# An antibody Fv against a DUF5619 domain

The target is a bacterial DUF5619 domain-containing protein, possibly represented here by just one domain.

Target sequence: MVMASNELLGFTGNHVRLTIDNPDLDLELATNMAKEKAEELSDDPMLLAWSNGKTGEYYPTADCGSSNKPPWLVFAESRGADIAININDGEYIFLYLAF

The site combines strand residues (Met46 to Leu48, Tyr59, Leu97), a helix (Val74 to Arg79) and loop residues, including the terminal Phe99. The binder was an antibody Fv, numbered sequentially along each chain. Its residues are marked heavy or light below.

Starting design: VH: EVKLEESGGGLVQPGGSMKLSCAASGFSVGLYTTDWVRQSPEKGLEWVAEILYDSDGGAIHYAESVKGRFTVSRDDSKSSVYLQMNSLRAEDTGIYYCSGGLYAYWGQGTLVTVSA VL: QVVLTQSPGIMSASPGEKVTITCSASSSATFFYWFQQKPGTSPKLWIYSISLLASGVPARFRGSGSGTSYSLTISRMEAEDAATYYCQQLYWDTTTFGGGTKLEIK

Every structure and binding outcome here was computed, and none was measured. Each mutant was made from the best design so far and compared with it.

## Around target Met46 and Phe75

Light Y48L was predicted to be harmful and was dropped. Light Tyr48, a framework residue, had rested against target Met46 and Leu47, and the mutant gave no reliable model of the complex. Leucine may have lacked the reach and flat face needed to cover this strand.

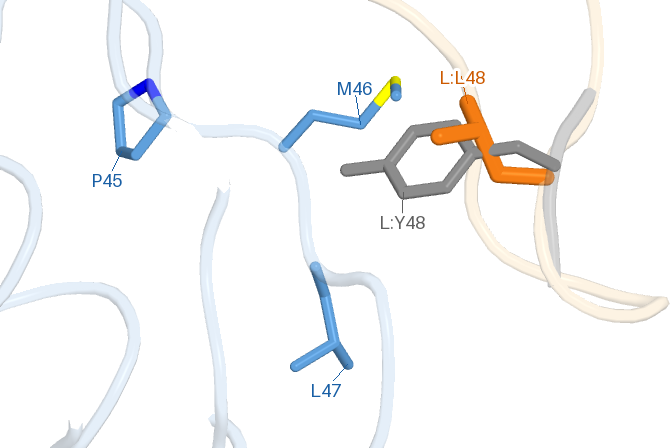
Light Y48L, overlaid on the earlier design's pose near target Pro45, Met46 and Leu47, with the old side chain gray, the new one orange and target residues blue. Here and below, any dashes link polar atoms that lie close in one sampled model; the text counts only contacts that most of the models share.

With heavy L102K, predicted affinity fell, and the change was discarded. Heavy Leu102, in CDR-H3, had packed against target Phe75 and Arg79, whereas the lysine mutant could not be placed with confidence. A positive charge so near an arginine was a plausible cause.

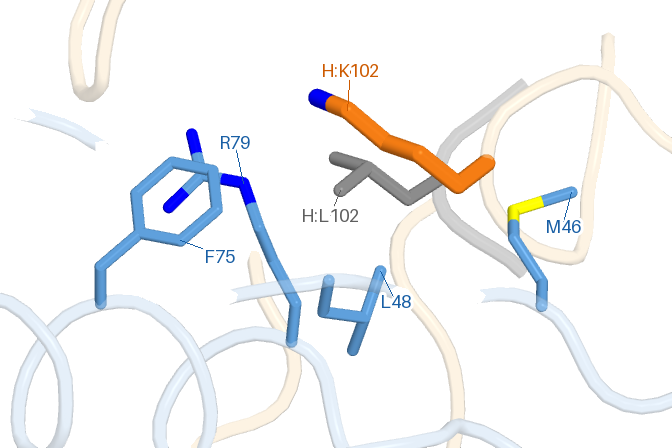
Heavy L102K with target Met46, Leu48, Phe75 and Arg79.

Heavy L102N was predicted to be helpful and became the best design so far. The smaller, neutral asparagine lay against target Met46 instead of Phe75 and Arg79. Elsewhere, heavy Tyr32 lost its hydrogen bond to target Asp82, and light Trp92 lost both its packing on target Val74 and its backbone hydrogen bond to Arg79. These contacts did not explain the gain.

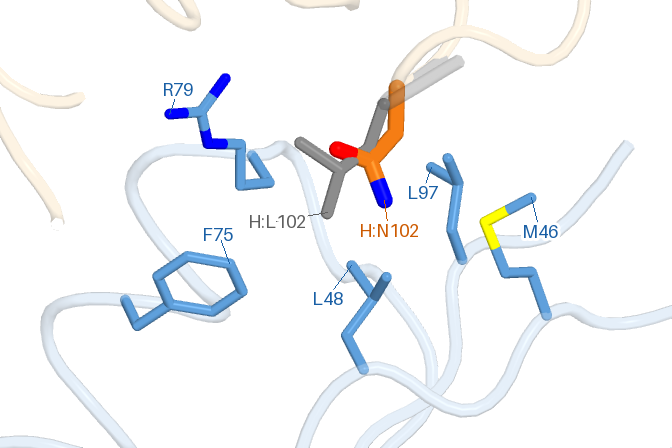
Heavy L102N with target Met46, Leu48, Phe75, Arg79 and Leu97.

## The target's Tyr59 and its helix

Heavy Y103L, light I50V and light L90T together lowered predicted affinity, and none was kept. Heavy Tyr103 had only grazed target Arg79, while light Ile50 had packed on target Tyr59 and light Leu90 on target Phe75. No dependable pose emerged for the mutant. All three side chains shrank, which may have loosened the fit, but no single change could be blamed.

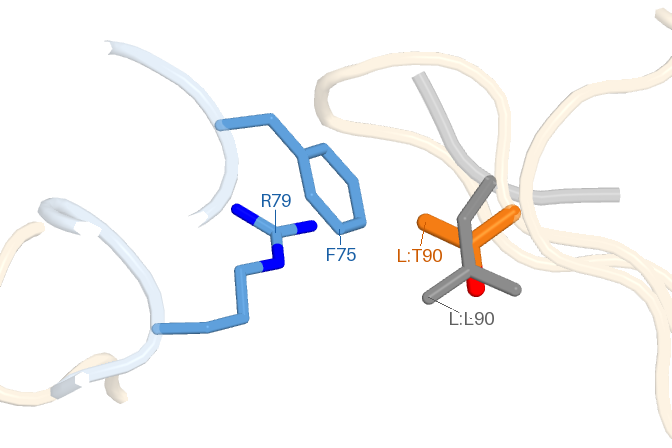
Light L90T with target Phe75 and Arg79.

Light I50M alone was predicted to be harmless but brought no gain, so isoleucine stayed. Methionine at this CDR-L2 position met target Tyr59 just as isoleucine had. The ring apparently accepted either a branched or a flexible hydrophobic partner of this size.

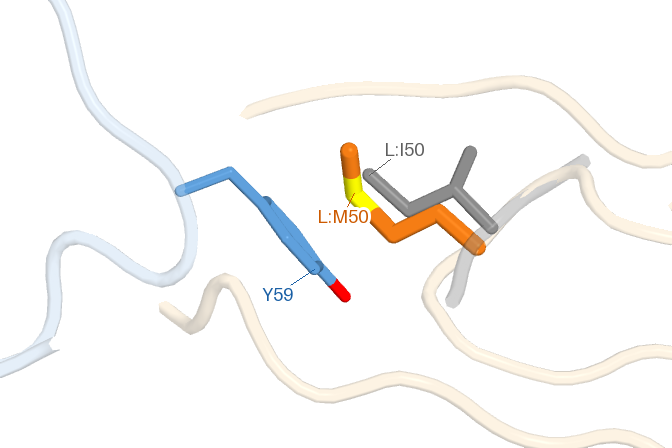
Light I50M with target Tyr59.

## CDR-H3 at the target's C-terminus

Heavy Y105L left predicted affinity about where it was and was not adopted. Leucine took over the tyrosine's packing on target Phe99, suggesting that this contact needed no aromatic partner. Light Tyr48 gained a hydrogen bond to the backbone of target Leu47, without evident benefit.

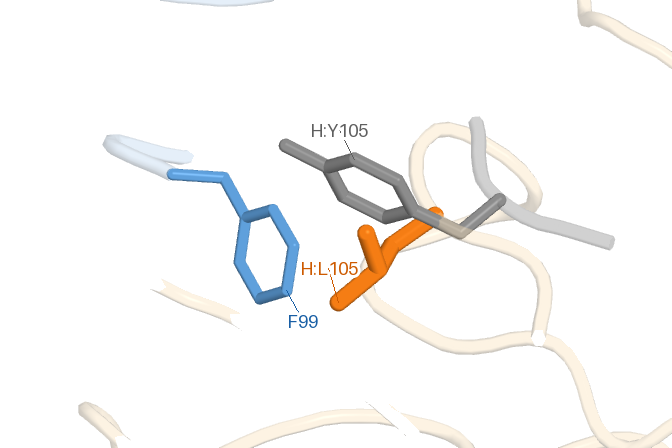
Heavy Y105L with target Phe99.

Heavy Y105M was predicted to be harmless, and tyrosine was again retained. Methionine also lay against target Phe99. Farther away, light Tyr91 gained a hydrogen bond to the backbone of target Asp63, while heavy Tyr53 lost its backbone bond to target Ser78, and the two shifts may have offset each other.

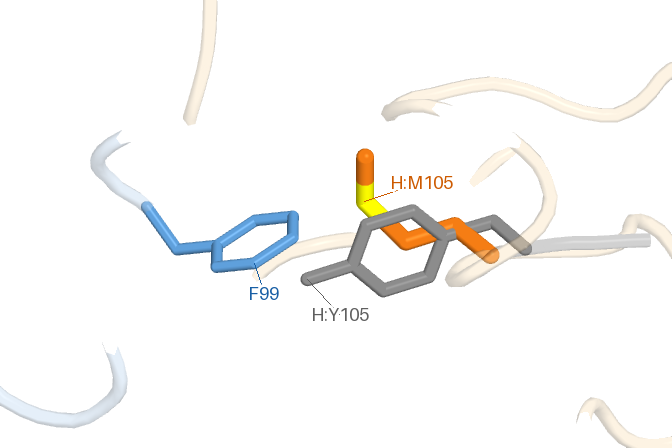
Heavy Y105M with target Phe99.

Predicted affinity fell with heavy A104L, which was set aside. The alanine had touched target Phe99, but leucine packed on target Met46 instead, and heavy Tyr32 lost its hydrogen bond to the backbone of target Ala98. In this setting, the added bulk seemed to disturb the hold on the target's tail.

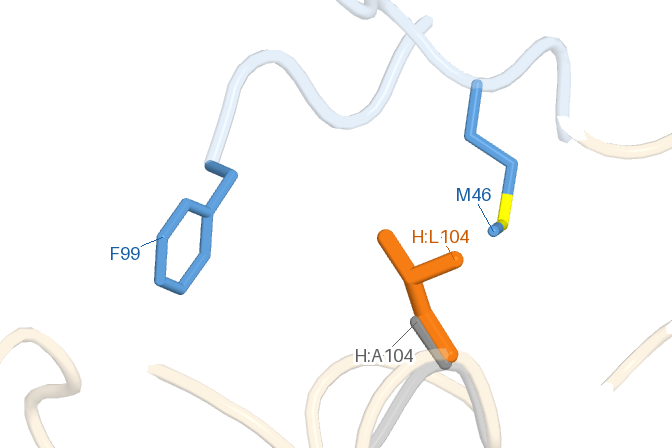
Heavy A104L with target Met46 and Phe99.

## CDR-L3 against the target helix

Light L90E raised predicted affinity by a large margin and became the best design so far. Like leucine, glutamate packed on target Phe75, but it also formed a salt bridge with target Arg79. Light Trp92 regained its backbone hydrogen bond to that arginine. An acidic side chain probably suited this spot because its carbon portion could lie against the ring while its carboxylate answered the positive charge.

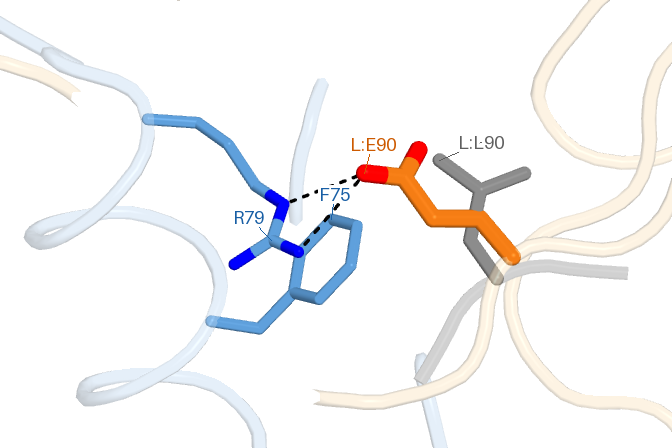
Light L90E with target Phe75 and Arg79.

Light W92L was predicted to be harmless, and tryptophan stayed. Leucine gave up the packing on target Val74 but kept target Cys64 and the backbone hydrogen bond to Arg79. Heavy Asp56 also came to touch target Ser78. The large ring thus seemed dispensable, and a backbone bond can survive a change of side chain.

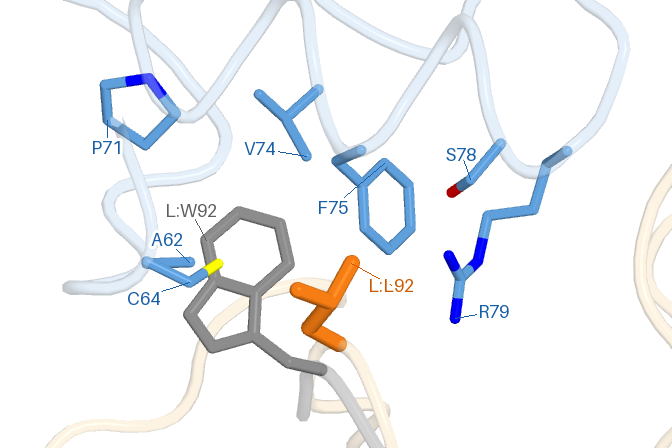
Light W92L with target Ala62, Cys64, Pro71, Val74, Phe75, Ser78 and Arg79.

## Partners for target Phe99 and Arg79

Heavy Y105F made little difference to predicted affinity and was not taken forward. Phenylalanine packed on target Phe99 as tyrosine had, so the hydroxyl appeared unnecessary. Taken with the leucine and methionine mutants, this suggested that a sizeable hydrophobic surface was enough.

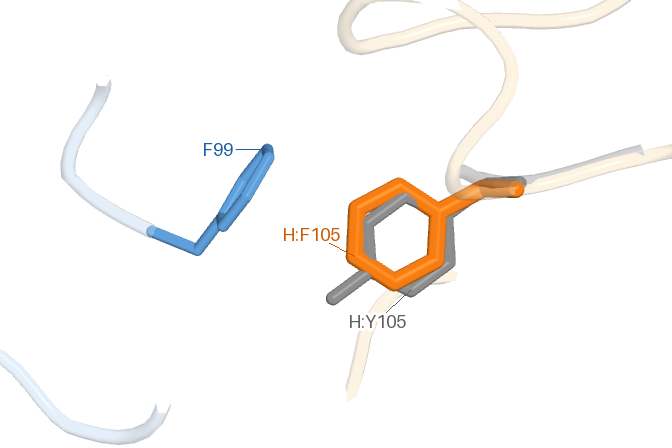
Heavy Y105F with target Phe99.

Light E90D was predicted to be neutral, so glutamate remained. Although shorter by a methylene group, aspartate preserved both the packing on target Phe75 and the salt bridge to Arg79. Charge therefore seemed to matter more here than exact length.

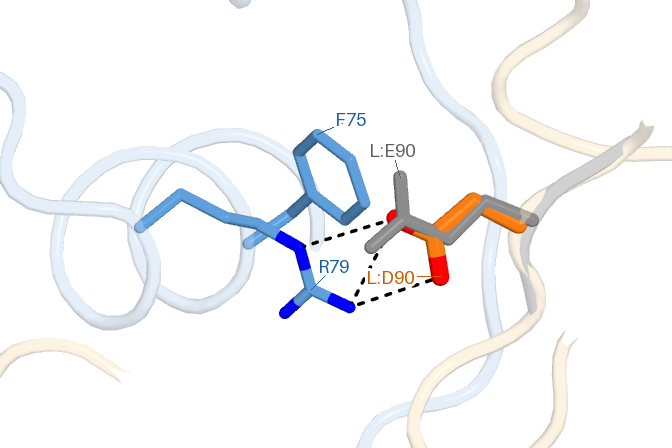
Light E90D with target Phe75 and Arg79.

## Across the heavy and light loops

Heavy Y53L, heavy A104L and light T30G were jointly predicted to be helpful, and all three entered the best design so far. Heavy Leu53, in CDR-H2, kept the tyrosine's backbone hydrogen bond to target Ser78 and its packing on Gly80, but left Arg79. Light Thr30, in CDR-L1, had made a backbone hydrogen bond to target Tyr59 and touched Ala62, whereas glycine merely brushed that region. Heavy Asn102 lost a contact with target Leu48.

This time heavy Leu104 packed on target Phe99, as alanine had. Since A104L alone had been predicted to be harmful in an earlier design, its effect may have depended on its surroundings. The contacts offered no clear reason for the gain, and none of the three changes could be credited separately.

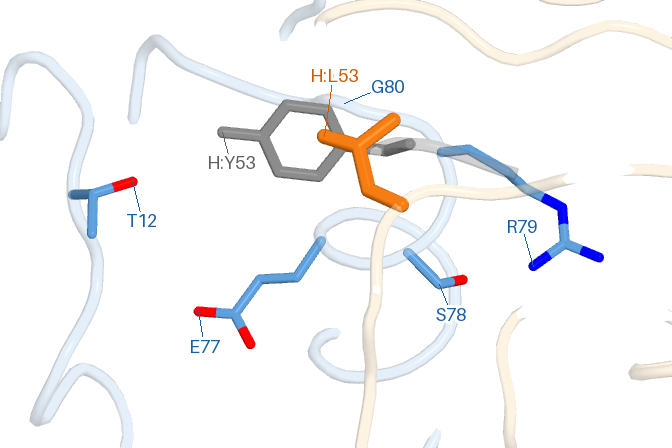
Heavy Y53L with target Thr12, Glu77, Ser78, Arg79 and Gly80.

With heavy Y32W, D56L and N102I, predicted affinity fell, and the set was dropped. In CDR-H1, heavy Trp32 kept target Phe99 but lost the tyrosine's packing on Leu97 and its hydrogen bond to the Ala98 backbone. Heavy Leu56 replaced a hydrogen bond to target Ser67 with packing on Glu77 and Ser78. Heavy Ile102 spread beyond target Met46 to Leu48, Arg79 and Leu97.

Heavy Leu53 also reached target Arg79, but heavy Thr33 and Leu52 lost their packing on the helix. The new hydrophobic contacts apparently failed to repay these losses, though the changes could not be judged individually.

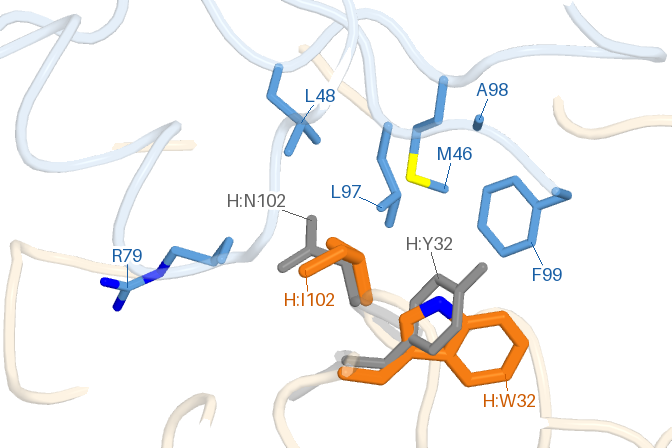
Heavy N102I and Y32W with target Met46, Leu48, Arg79, Leu97, Ala98 and Phe99.

The combination of heavy G101I, heavy L104K and light W92S was predicted to be harmless but no better, and was not kept. Heavy Ile101 packed on target Leu97 and Phe99, which glycine had scarcely reached. Heavy Lys104 traded packing on target Phe99 for Met46, formed a salt bridge with Asp44, and hydrogen-bonded to the backbones of Asp44 and Phe99. Light Ser92 shed the tryptophan's packing on target Cys64, Val74 and Phe75, but bonded to the Asp63 backbone and kept its backbone bond to Arg79.

Meanwhile, heavy Val2 and Phe27 gained contact with target Phe99, and heavy Leu53 replaced heavy Leu52 against target Ser78. The hydrogen bonds from heavy Tyr32 to target Ala98 and from heavy Leu53 to target Ser78 disappeared. Gains and losses may simply have balanced.

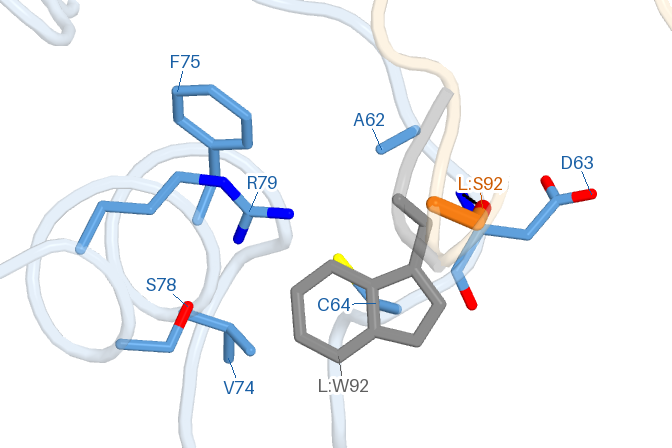
Light W92S with target Ala62, Asp63, Cys64, Val74, Phe75, Ser78 and Arg79.

Predicted affinity held steady with light Y91D, and tyrosine stayed. The tyrosine had packed on target Ala62, whereas aspartate only skimmed Ala62, Asp63, Phe75 and Arg79. Heavy Asn102 gained contact with target Arg79. Unlike the acids at light position 90, this one formed no salt bridge, suggesting that placement mattered as well as charge.

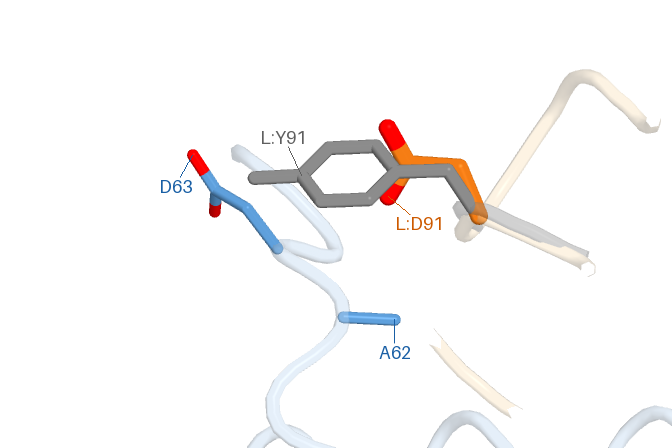
Light Y91D with target Ala62 and Asp63.

## The whole interface

The best design overall carried heavy Y53L, L102N and A104L with light T30G and L90E. Its interface was modelled with confidence, and its predicted affinity was far above that of the start.

Final design: VH: EVKLEESGGGLVQPGGSMKLSCAASGFSVGLYTTDWVRQSPEKGLEWVAEILLDSDGGAIHYAESVKGRFTVSRDDSKSSVYLQMNSLRAEDTGIYYCSGGNYLYWGQGTLVTVSA VL: QVVLTQSPGIMSASPGEKVTITCSASSSAGFFYWFQQKPGTSPKLWIYSISLLASGVPARFRGSGSGTSYSLTISRMEAEDAATYYCQQEYWDTTTFGGGTKLEIK

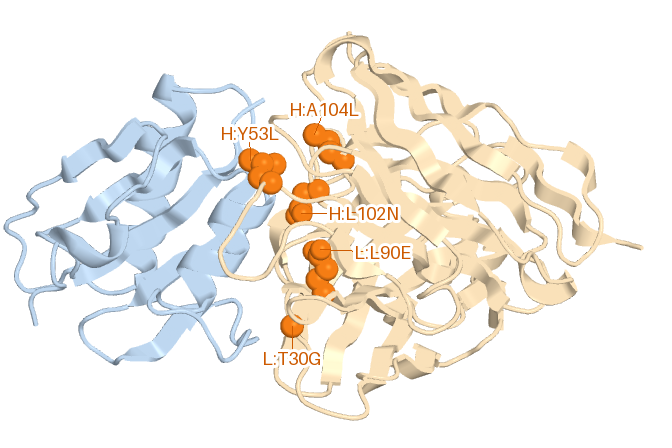
The final complex, with the target pale blue, the binder pale orange and side chains that differ from the start as orange spheres.

Above all, the predictions favored an acid at light position 90, either glutamate or aspartate, lying on target Phe75 and pairing with Arg79. Heavy Glu50 also paired with that arginine, though it was never varied. At heavy position 102, neutral asparagine was preferred to leucine, and lysine was disfavored.

Around this centre, the models favored tyrosine over leucine at light position 48, against target Met46 and Leu47, and accepted isoleucine or methionine at light position 50, against target Tyr59. Target Phe99 accepted aromatic or aliphatic partners at heavy position 105, and light positions 91 and 92 tolerated the loss of their rings.

The predictions argued against positive charge beside target Arg79, and against assuming that extra bulk helps. They also suggested caution with changes that break the hydrogen bond from heavy Tyr32 to the target Ala98 backbone, whose loss never accompanied a predicted gain.